# Reshaping a nanobody against a Roadblock/LAMTOR2 domain

The target was a Roadblock/LAMTOR2 domain-containing protein from Chloroflexineae: MNVTTILNETITSVKGAQFAGIVGTDGLGVAMAYHPATAELDLDIELAELELAELASRATAAAARIGAGFVRDLVIETDVLLMLAIQIMPGYYGVLGVLSEMANLGKARFALQAMVERLRTEL

The binder began as this nanobody: QWQLVESGGGLVQAGGSLRLSCTASGFTVESHEMGWYRQTAGNEREWVAFIDIDGLTMYADSVKGRFTISRDNAKNTVYLQMNSLKPEDTAVYYCAARQPNRPSLSWGQGTPVTVSS

Folding the sequences together gives this model.
Amino acid sequence: MNVTTILNETITSVKGAQFAGIVGTDGLGVAMAYHPATAELDLDIELAELELAELASRATAAAARIGAGFVRDLVIETDVLLMLAIQIMPGYYGVLGVLSEMANLGKARFALQAMVERLRTEL
Amino acid sequence: QWQLVESGGGLVQAGGSLRLSCTASGFTVESHEMGWYRQTAGNEREWVAFIDIDGLTMYADSVKGRFTISRDNAKNTVYLQMNSLKPEDTAVYYCAARQPNRPSLSWGQGTPVTVSS
Repeated sequence: MNVTTILNETITSVKGAQFAGIVGTDGLGVAMAYHPATAELDLDIELAELELAELASRATAAAARIGAGFVRDLVIETDVLLMLAIQIMPGYYGVLGVLSEMANLGKARFALQAMVERLRTEL
Repeated sequence: QWQLVESGGGLVQAGGSLRLSCTASGFTVESHEMGWYRQTAGNEREWVAFIDIDGLTMYADSVKGRFTISRDNAKNTVYLQMNSLKPEDTAVYYCAARQPNRPSLSWGQGTPVTVSS
């Protein structure tokens, strides 16, 4: 099973999911999948991925500076989009973006955790 | 030159079936995510069905159980089998393609489908 399929299955499993992917700390998407209907949104989904990766990098640095260990996950809930990031390995994050109006945080977090576990197995 | 050409649209009675075809030239359907969308007059295009490079399929709720997307790599063609058609399925149907990792779609010209009551 390849990376693209893991990402698309995650999108299918979460009501309102718009994107799922692997991003690096430099903000570049390593692998990304988009819901087929995402093109109809007036959101800048590609910028959302970049900003989420940058915030995850900053959170990691902040945790290190205060001696709090590793960041387990990052959750950003806006009026429109619920965004989550979980570290796969040093320098790489699994990401998931879900429309806030349809989102269930517990289900989204669980699905992203499962996605990250599957991605670690394929690596 | 990239091209997607839909065919198979037409007039069909409610409850009937129709199979749409989308033949690609300039690229292989095997290497692309492929989808079907539809548009009624005065409305935005809506997503119908999708197949990824590994054959994973997704469907809009309004068509689940009635429509099936499939791919024939040897013919470089994607199909939409539409069963149990309803008047609400009347639309122009568009084939679309995108490369993995990118949200942007390339479109065909469309094939009209009319479902009479």

None of these binders was made or tested; every structure and binding outcome was computed. Residues are numbered sequentially along each chain, without an antibody numbering scheme.

The site had two main parts. At one end, the nanobody's CDR2 loop met a target helix bearing Thr5, Asn8 and Glu9. At the other, binder Tyr37, Trp47, Phe50 and Met58 gathered around target Pro36, while CDR3 hydrogen-bonded to the backbone of target strand residues Met32 and Tyr34 and reached across to target Glu46.

## Asp52Gln and Asp54Gln

According to the prediction, the Asp52Gln, Asp54Gln variant bound better than the starting design. Both CDR2 aspartates lost their hydrogen bonds: Gln52 simply rested against target Asn8, and Gln54 only grazed the helix. Those contacts did not explain the gain, but the variant became the running best.

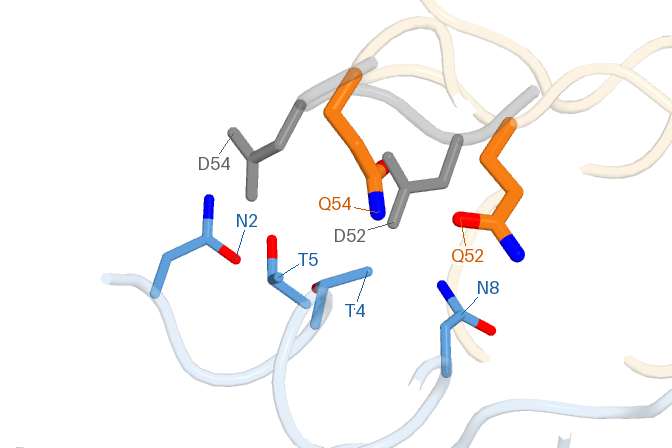
Asp52Gln and Asp54Gln beside target Asn2, Thr4, Thr5 and Asn8, with old side chains gray, new ones orange and target residues blue. Throughout, dashed lines are the polar contacts of just the one model drawn; some don't hold up in repeat predictions, and the text doesn't count them.

## Gln52Leu, Arg102Leu and Leu105Tyr

Against the running best, Gln52Leu, Arg102Leu and Leu105Tyr likely lost heavily on binding. The old residues had lain by target Asn8, Tyr34 and Ala39, respectively. The variant could not be placed reliably on the target, leaving the cause unknown, and it was dropped.

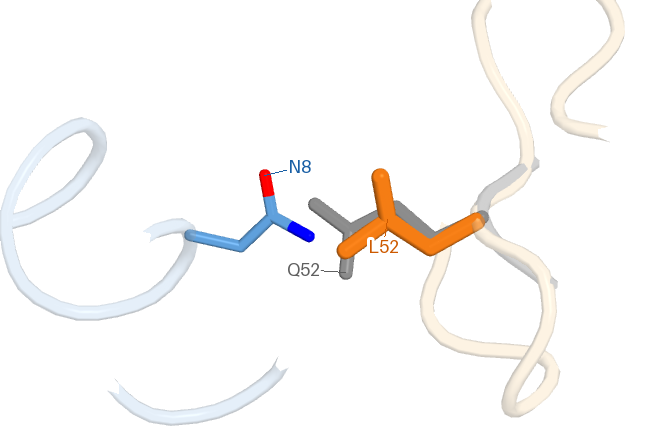
Gln52Leu near target Asn8, overlaid on the earlier design's pose.

## Glu33Thr and Pro103Leu

On this prediction, Glu33Thr with Pro103Leu would have made binding far weaker. Glu33, in CDR1, had brushed target Asn8, while Pro103, in CDR3, had leaned on target Tyr34 and Glu46. Losing proline may have loosened the loop, but no dependable complex emerged to show it. Neither replacement was kept.

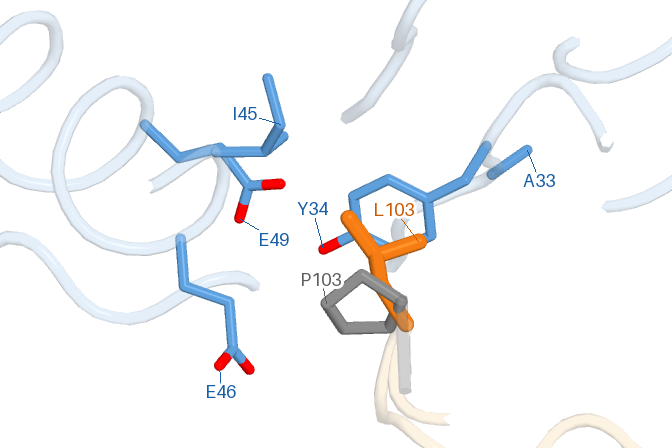
Pro103Leu overlaid on the earlier pose, near target Tyr34, Ile45 and Glu46.

## Phe50Tyr, Arg98Tyr and Arg102Thr

The Phe50Tyr, Arg98Tyr, Arg102Thr variant was predicted to bind far worse, and was set aside without a convincing orientation. In CDR3, Arg98 had hydrogen-bonded to the backbone of target Tyr34 and His35. Tyrosine lacks arginine's reach and multiple donors, a possible cause, though the replacements beside target Pro36 and Tyr34 may also have contributed.

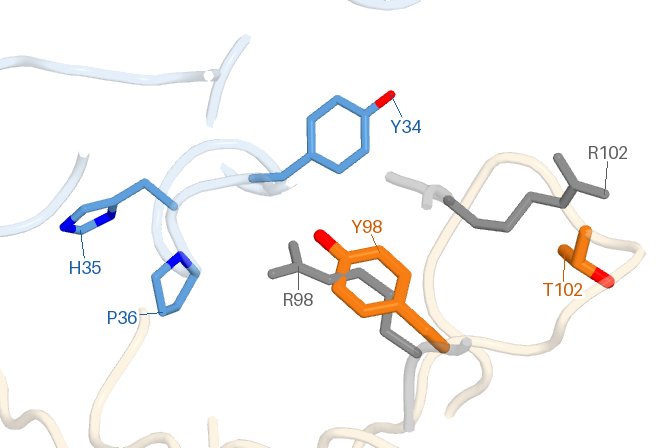
Arg98Tyr and Arg102Thr overlaid on the earlier pose, with target Tyr34, His35 and Pro36.

## Gln54Gly

Gln54Gly likely tied with the running best on binding. Glutamine had only skimmed target Thr4, Thr5 and Asn8, and glycine made no lasting contact. This CDR2 side chain apparently contributed little at that stage, and Gln54 stayed.

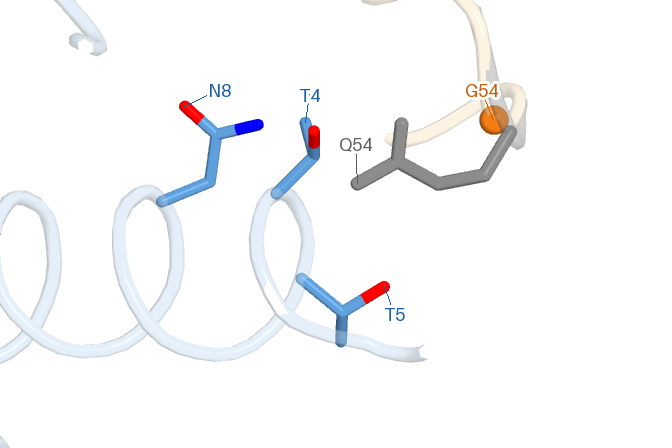
Gln54Gly beside target Thr4, Thr5 and Asn8.

## Phe50Leu, Gln54Ser and Met58Ile

As modelled, Phe50Leu, Gln54Ser and Met58Ile made binding much weaker, and were discarded. Binder Phe50 and Met58 had both cradled target Pro36, with Met58 also reaching target Thr12. Aromatic rings stack well on proline, so the aliphatic substitutes may have fitted poorly, but the new complex was too uncertain to tell.

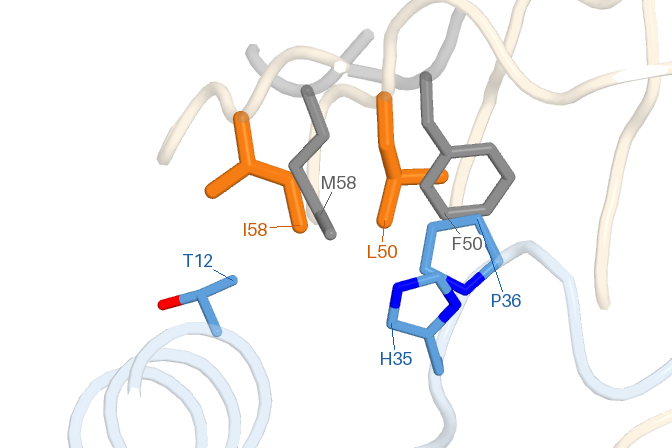
Met58Ile and Phe50Leu with target Thr12, His35 and Pro36.

## Arg102Val and Pro103Arg

According to the prediction, the Arg102Val, Pro103Arg variant bound about as well as the running best, which stayed. Binder position 102 still hardly met target Tyr34. Arg103, however, formed a salt bridge with target Glu46 and hydrogen bonds to the backbone of target Thr38 and Leu43. Perhaps the cost of ordering a flexible arginine offset those contacts.

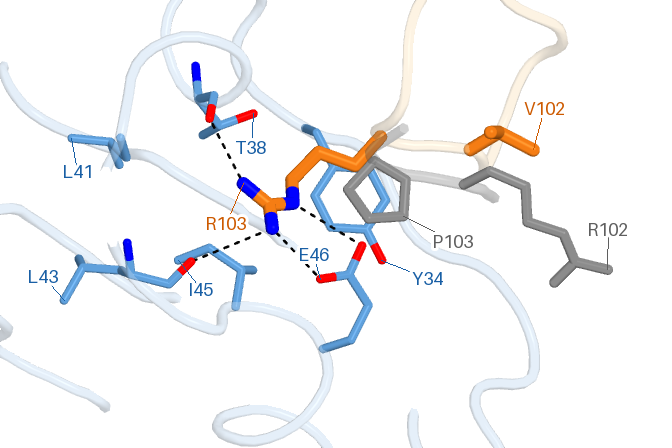
Pro103Arg and Arg102Val near target Tyr34, Thr38, Leu43 and Glu46.

## Phe50Trp, Met58Ser and Pro103Tyr

Against the running best, Phe50Trp, Met58Ser and Pro103Tyr likely lost on binding, and were not kept. Trp50 still covered target Pro36, and Tyr103 added contacts with target Thr38 and Ile45. Little Ser58, though, lost target Thr12 and scarcely reached target Pro36, which may have outweighed the additions.

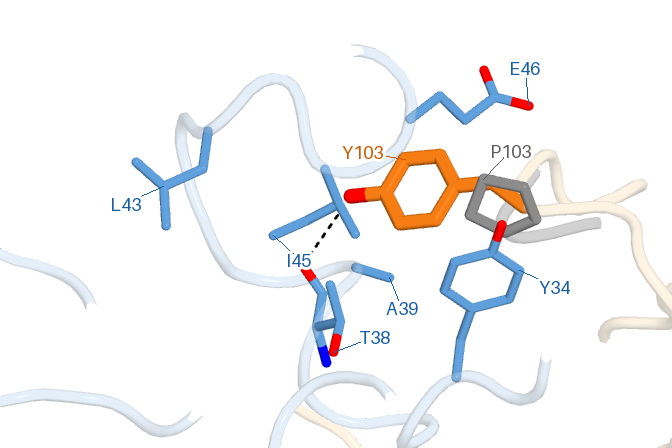
Pro103Tyr among target Tyr34, Thr38, Ile45 and Glu46.

## Gln52His, Gln54Glu and Asn101Leu

On this prediction, Gln52His, Gln54Glu and Asn101Leu would have weakened binding. His52 stayed against target Asn8, Glu54 hydrogen-bonded to it, and binder Leu56 touched it again. In CDR3, however, Leu101 lost asparagine's hydrogen bond to the backbone of target Met32, a plausible cost. The running best stood.

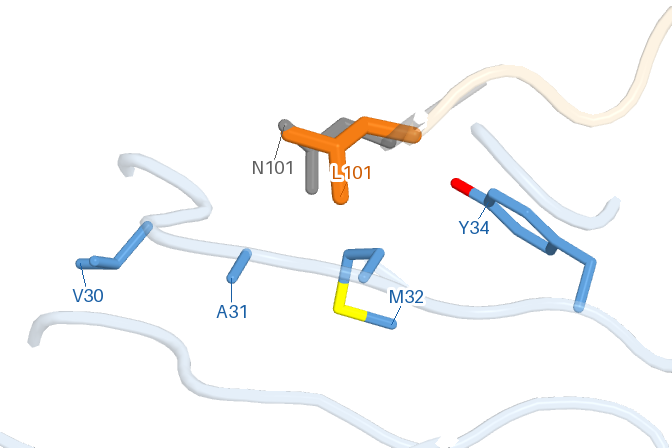
Asn101Leu beside target Val30, Ala31, Met32 and Tyr34.

## Gln52Ser, Met58Trp and Arg102Ile

The Gln52Ser, Met58Trp, Arg102Ile variant was predicted to bind far worse, and was dropped. Tryptophan may have crowded methionine's space between target Thr12 and Pro36, and serine may have fallen short of target Asn8. With no trustworthy placement, both remained guesses.

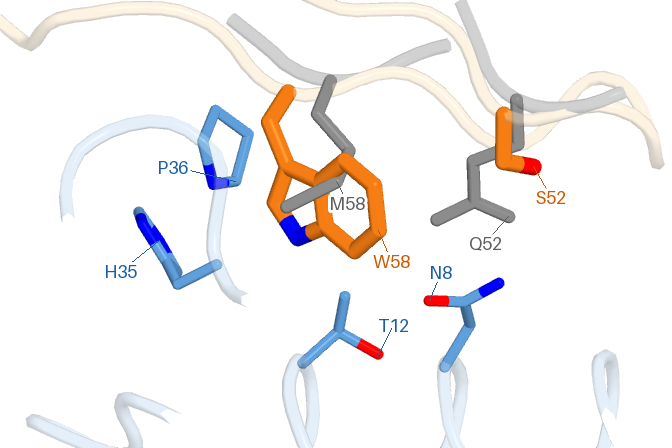
Met58Trp and Gln52Ser with target Asn8, Thr12, His35 and Pro36.

## Gln52Asp, Arg102Val and Pro103Arg

Gln52Asp, Arg102Val and Pro103Arg likely won on binding, and became the running best. The restored Asp52 hydrogen-bonded to target Thr5 and Asn8, and binder Gln54 and Leu56 settled onto that helix. Val102 stayed peripheral, while Arg103 paired with target Glu46 and bonded to the backbone of target Thr38, Leu41 and Leu43. Binder Arg98 lost its packing against target Tyr34.

The same CDR3 pair had only tied earlier, so aspartate, a good hydrogen-bond acceptor, apparently made the difference in this setting.

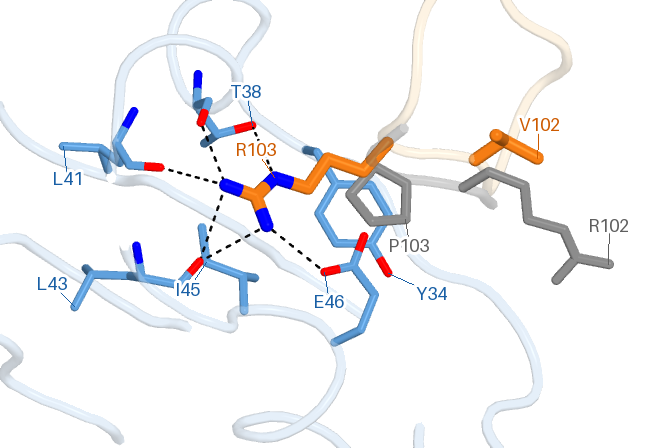
Pro103Arg and Arg102Val with target Tyr34, Thr38, Leu41, Leu43, Ile45 and Glu46.

## Glu33Gln

As computed, Glu33Gln made binding far weaker, so glutamate stayed. By then, binder Glu33 was hydrogen-bonding to target Asn8, which glutamine merely grazed. CDR2 suffered too: Asp52 and Gln54 lost their hold on target Thr5, and Met58 on target Asn8. This carboxylate seemed to help seat the neighbouring loop.

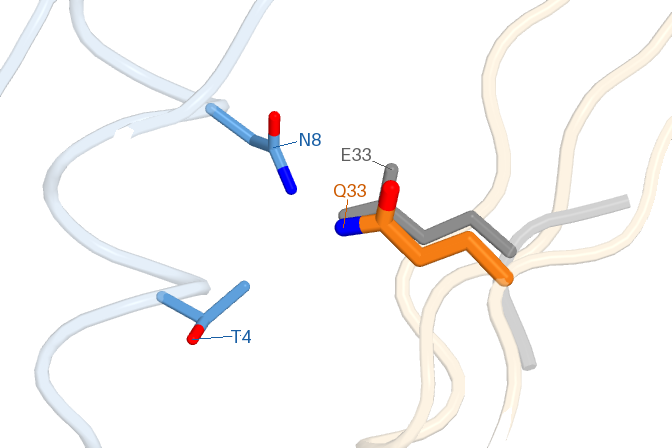
Glu33Gln beside target Thr4 and Asn8.

## Leu56Asp and Pro100Gln

According to the prediction, the Leu56Asp, Pro100Gln variant bound far worse, and it was discarded. Leu56 had lain across target Asn8 and Glu9; aspartate held neither, perhaps repelled by the glutamate. Binder Asp52 and Gln54 also lost helix contacts. Binder position 100 stayed marginal at target Thr4, although removing proline could have disturbed CDR3.

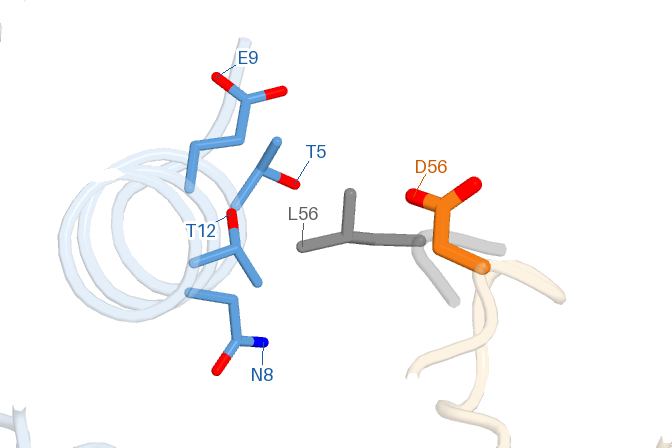
Leu56Asp facing target Thr5, Asn8, Glu9 and Thr12.

## Leu105Phe

Against the running best, Leu105Phe likely won on binding, and it was carried forward. This CDR3 leucine had only brushed target Ala39, whereas phenylalanine settled against target Pro36. With no other replacement involved, the ring's fit against proline was the simplest explanation.

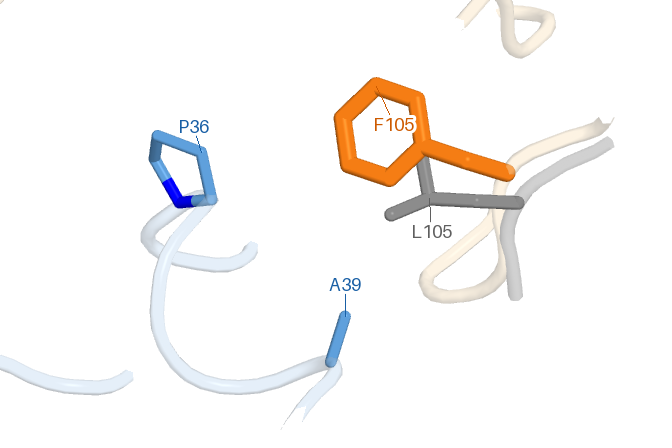
Leu105Phe with target Pro36 and Ala39.

## Glu33Ser, Leu56Phe and Met58Asp

On this prediction, Glu33Ser, Leu56Phe and Met58Asp would have made binding much weaker, and none was kept. All three old residues had touched target Asn8. No reliable complex emerged, but losing the Glu33 hydrogen bond and putting charge beside target Pro36 were both plausible causes.

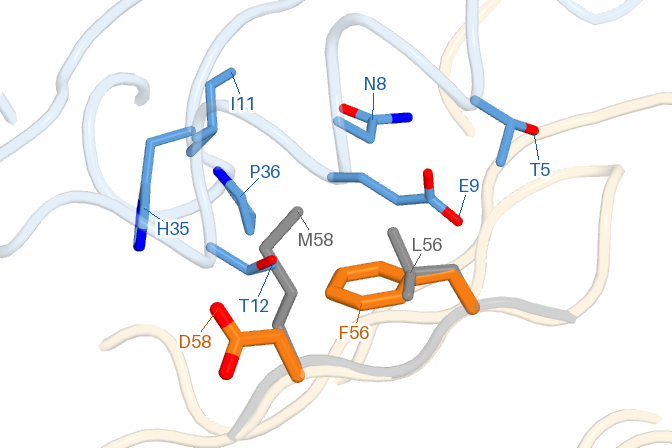
Met58Asp and Leu56Phe overlaid on the earlier pose, near target Asn8, Glu9, Thr12 and Pro36.

## Asn101Ile

The Asn101Ile variant was predicted to bind far worse, with its placement uncertain. Asparagine had rested on target Ala31 and hydrogen-bonded to the backbone of target Met32. Isoleucine's branched, nonpolar side chain cannot form that bond and may have crowded the strand. Asn101 stayed.

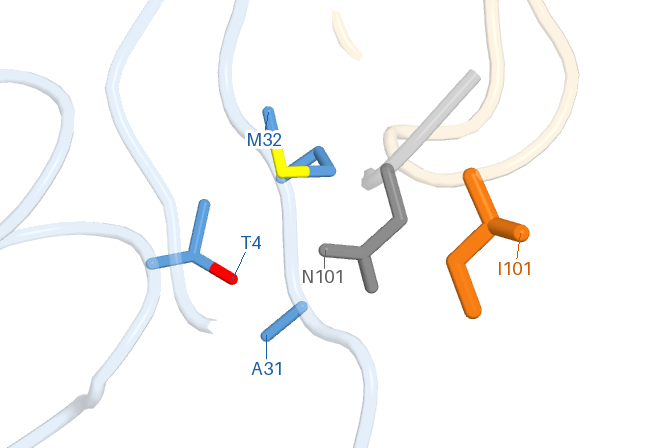
Asn101Ile beside target Thr4, Ala31 and Met32.

## Asp52Tyr, Arg98Gln and Arg103Phe

Asp52Tyr, Arg98Gln and Arg103Phe likely lost to the running best by a wide margin on binding, and were dropped. Together they replaced the residues bonding to the target's helix, Tyr34 backbone and Glu46. The variant found no clear orientation, and the blame could not be divided.

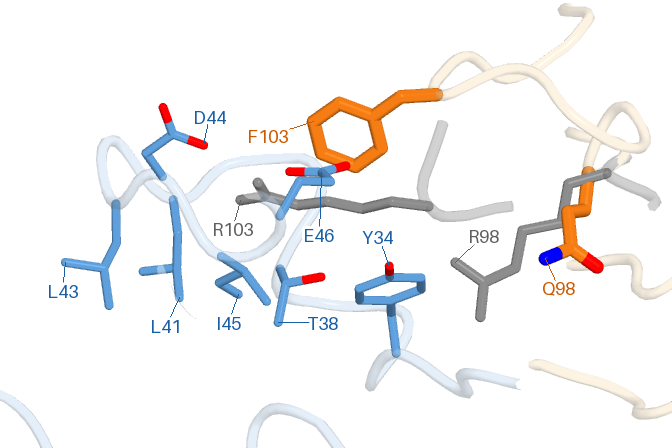
Arg103Phe and Arg98Gln overlaid on the earlier pose, with target Tyr34, Thr38, Leu43 and Glu46.

## Gln54Gly, Asn101Ser and Phe105Leu

As modelled, Gln54Gly, Asn101Ser and Phe105Leu left binding about the same, so the running best remained. Gly54 kept only faint contact with target Asn2 and Thr5, and Leu105 traded target Pro36 for Ala39. Ser101 bonded to the backbone of target Met32 through both side chain and backbone, possibly making up for the lost ring.

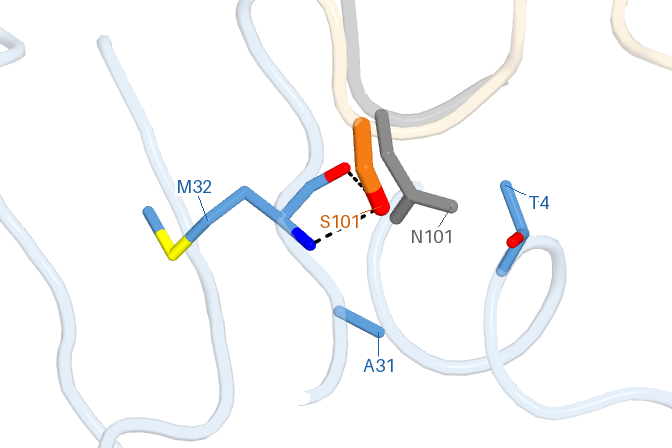
Asn101Ser beside target Thr4, Ala31 and Met32.

## What this target wanted from a binder

The best design overall carried Asp54Gln, Arg102Val, Pro103Arg and Leu105Phe. It was predicted to bind far better than the start, with moderate confidence in its interface.

Its sequence was: QWQLVESGGGLVQAGGSLRLSCTASGFTVESHEMGWYRQTAGNEREWVAFIDIQGLTMYADSVKGRFTISRDNAKNTVYLQMNSLKPEDTAVYYCAARQPNVRSFSWGQGTPVTVSS

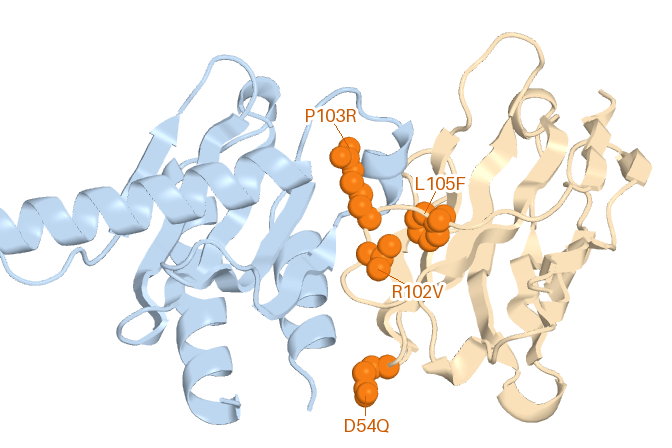
The final complex, with the target pale blue, the binder pale orange and side chains that differ from the start as orange spheres.

At the target helix, the predictions favored carboxylates at binder positions 33 and 52, both accepting hydrogen bonds from target Asn8, with nonpolar Leu56 alongside. Around target Pro36, they favored aromatic and hydrophobic cover from binder Phe50, Met58 and Phe105, next to the unvaried framework residues Tyr37 and Trp47.

Along the target strand, the favored designs kept binder Arg98 and a small hydrogen-bonding residue at 101, asparagine or perhaps serine. Binder Arg103 reached target Glu46 and nearby backbone, though its predicted benefit appeared only in company with Asp52 and Val102. Binder positions 54 and 102 seemed more tolerant.

The clearest things to avoid, on these predictions, were neutralizing binder Glu33 and placing isoleucine at 101. Combined replacements also argued, less directly, against aspartate at binder positions 56 and 58, and against disturbing Phe50, Met58 or Arg98.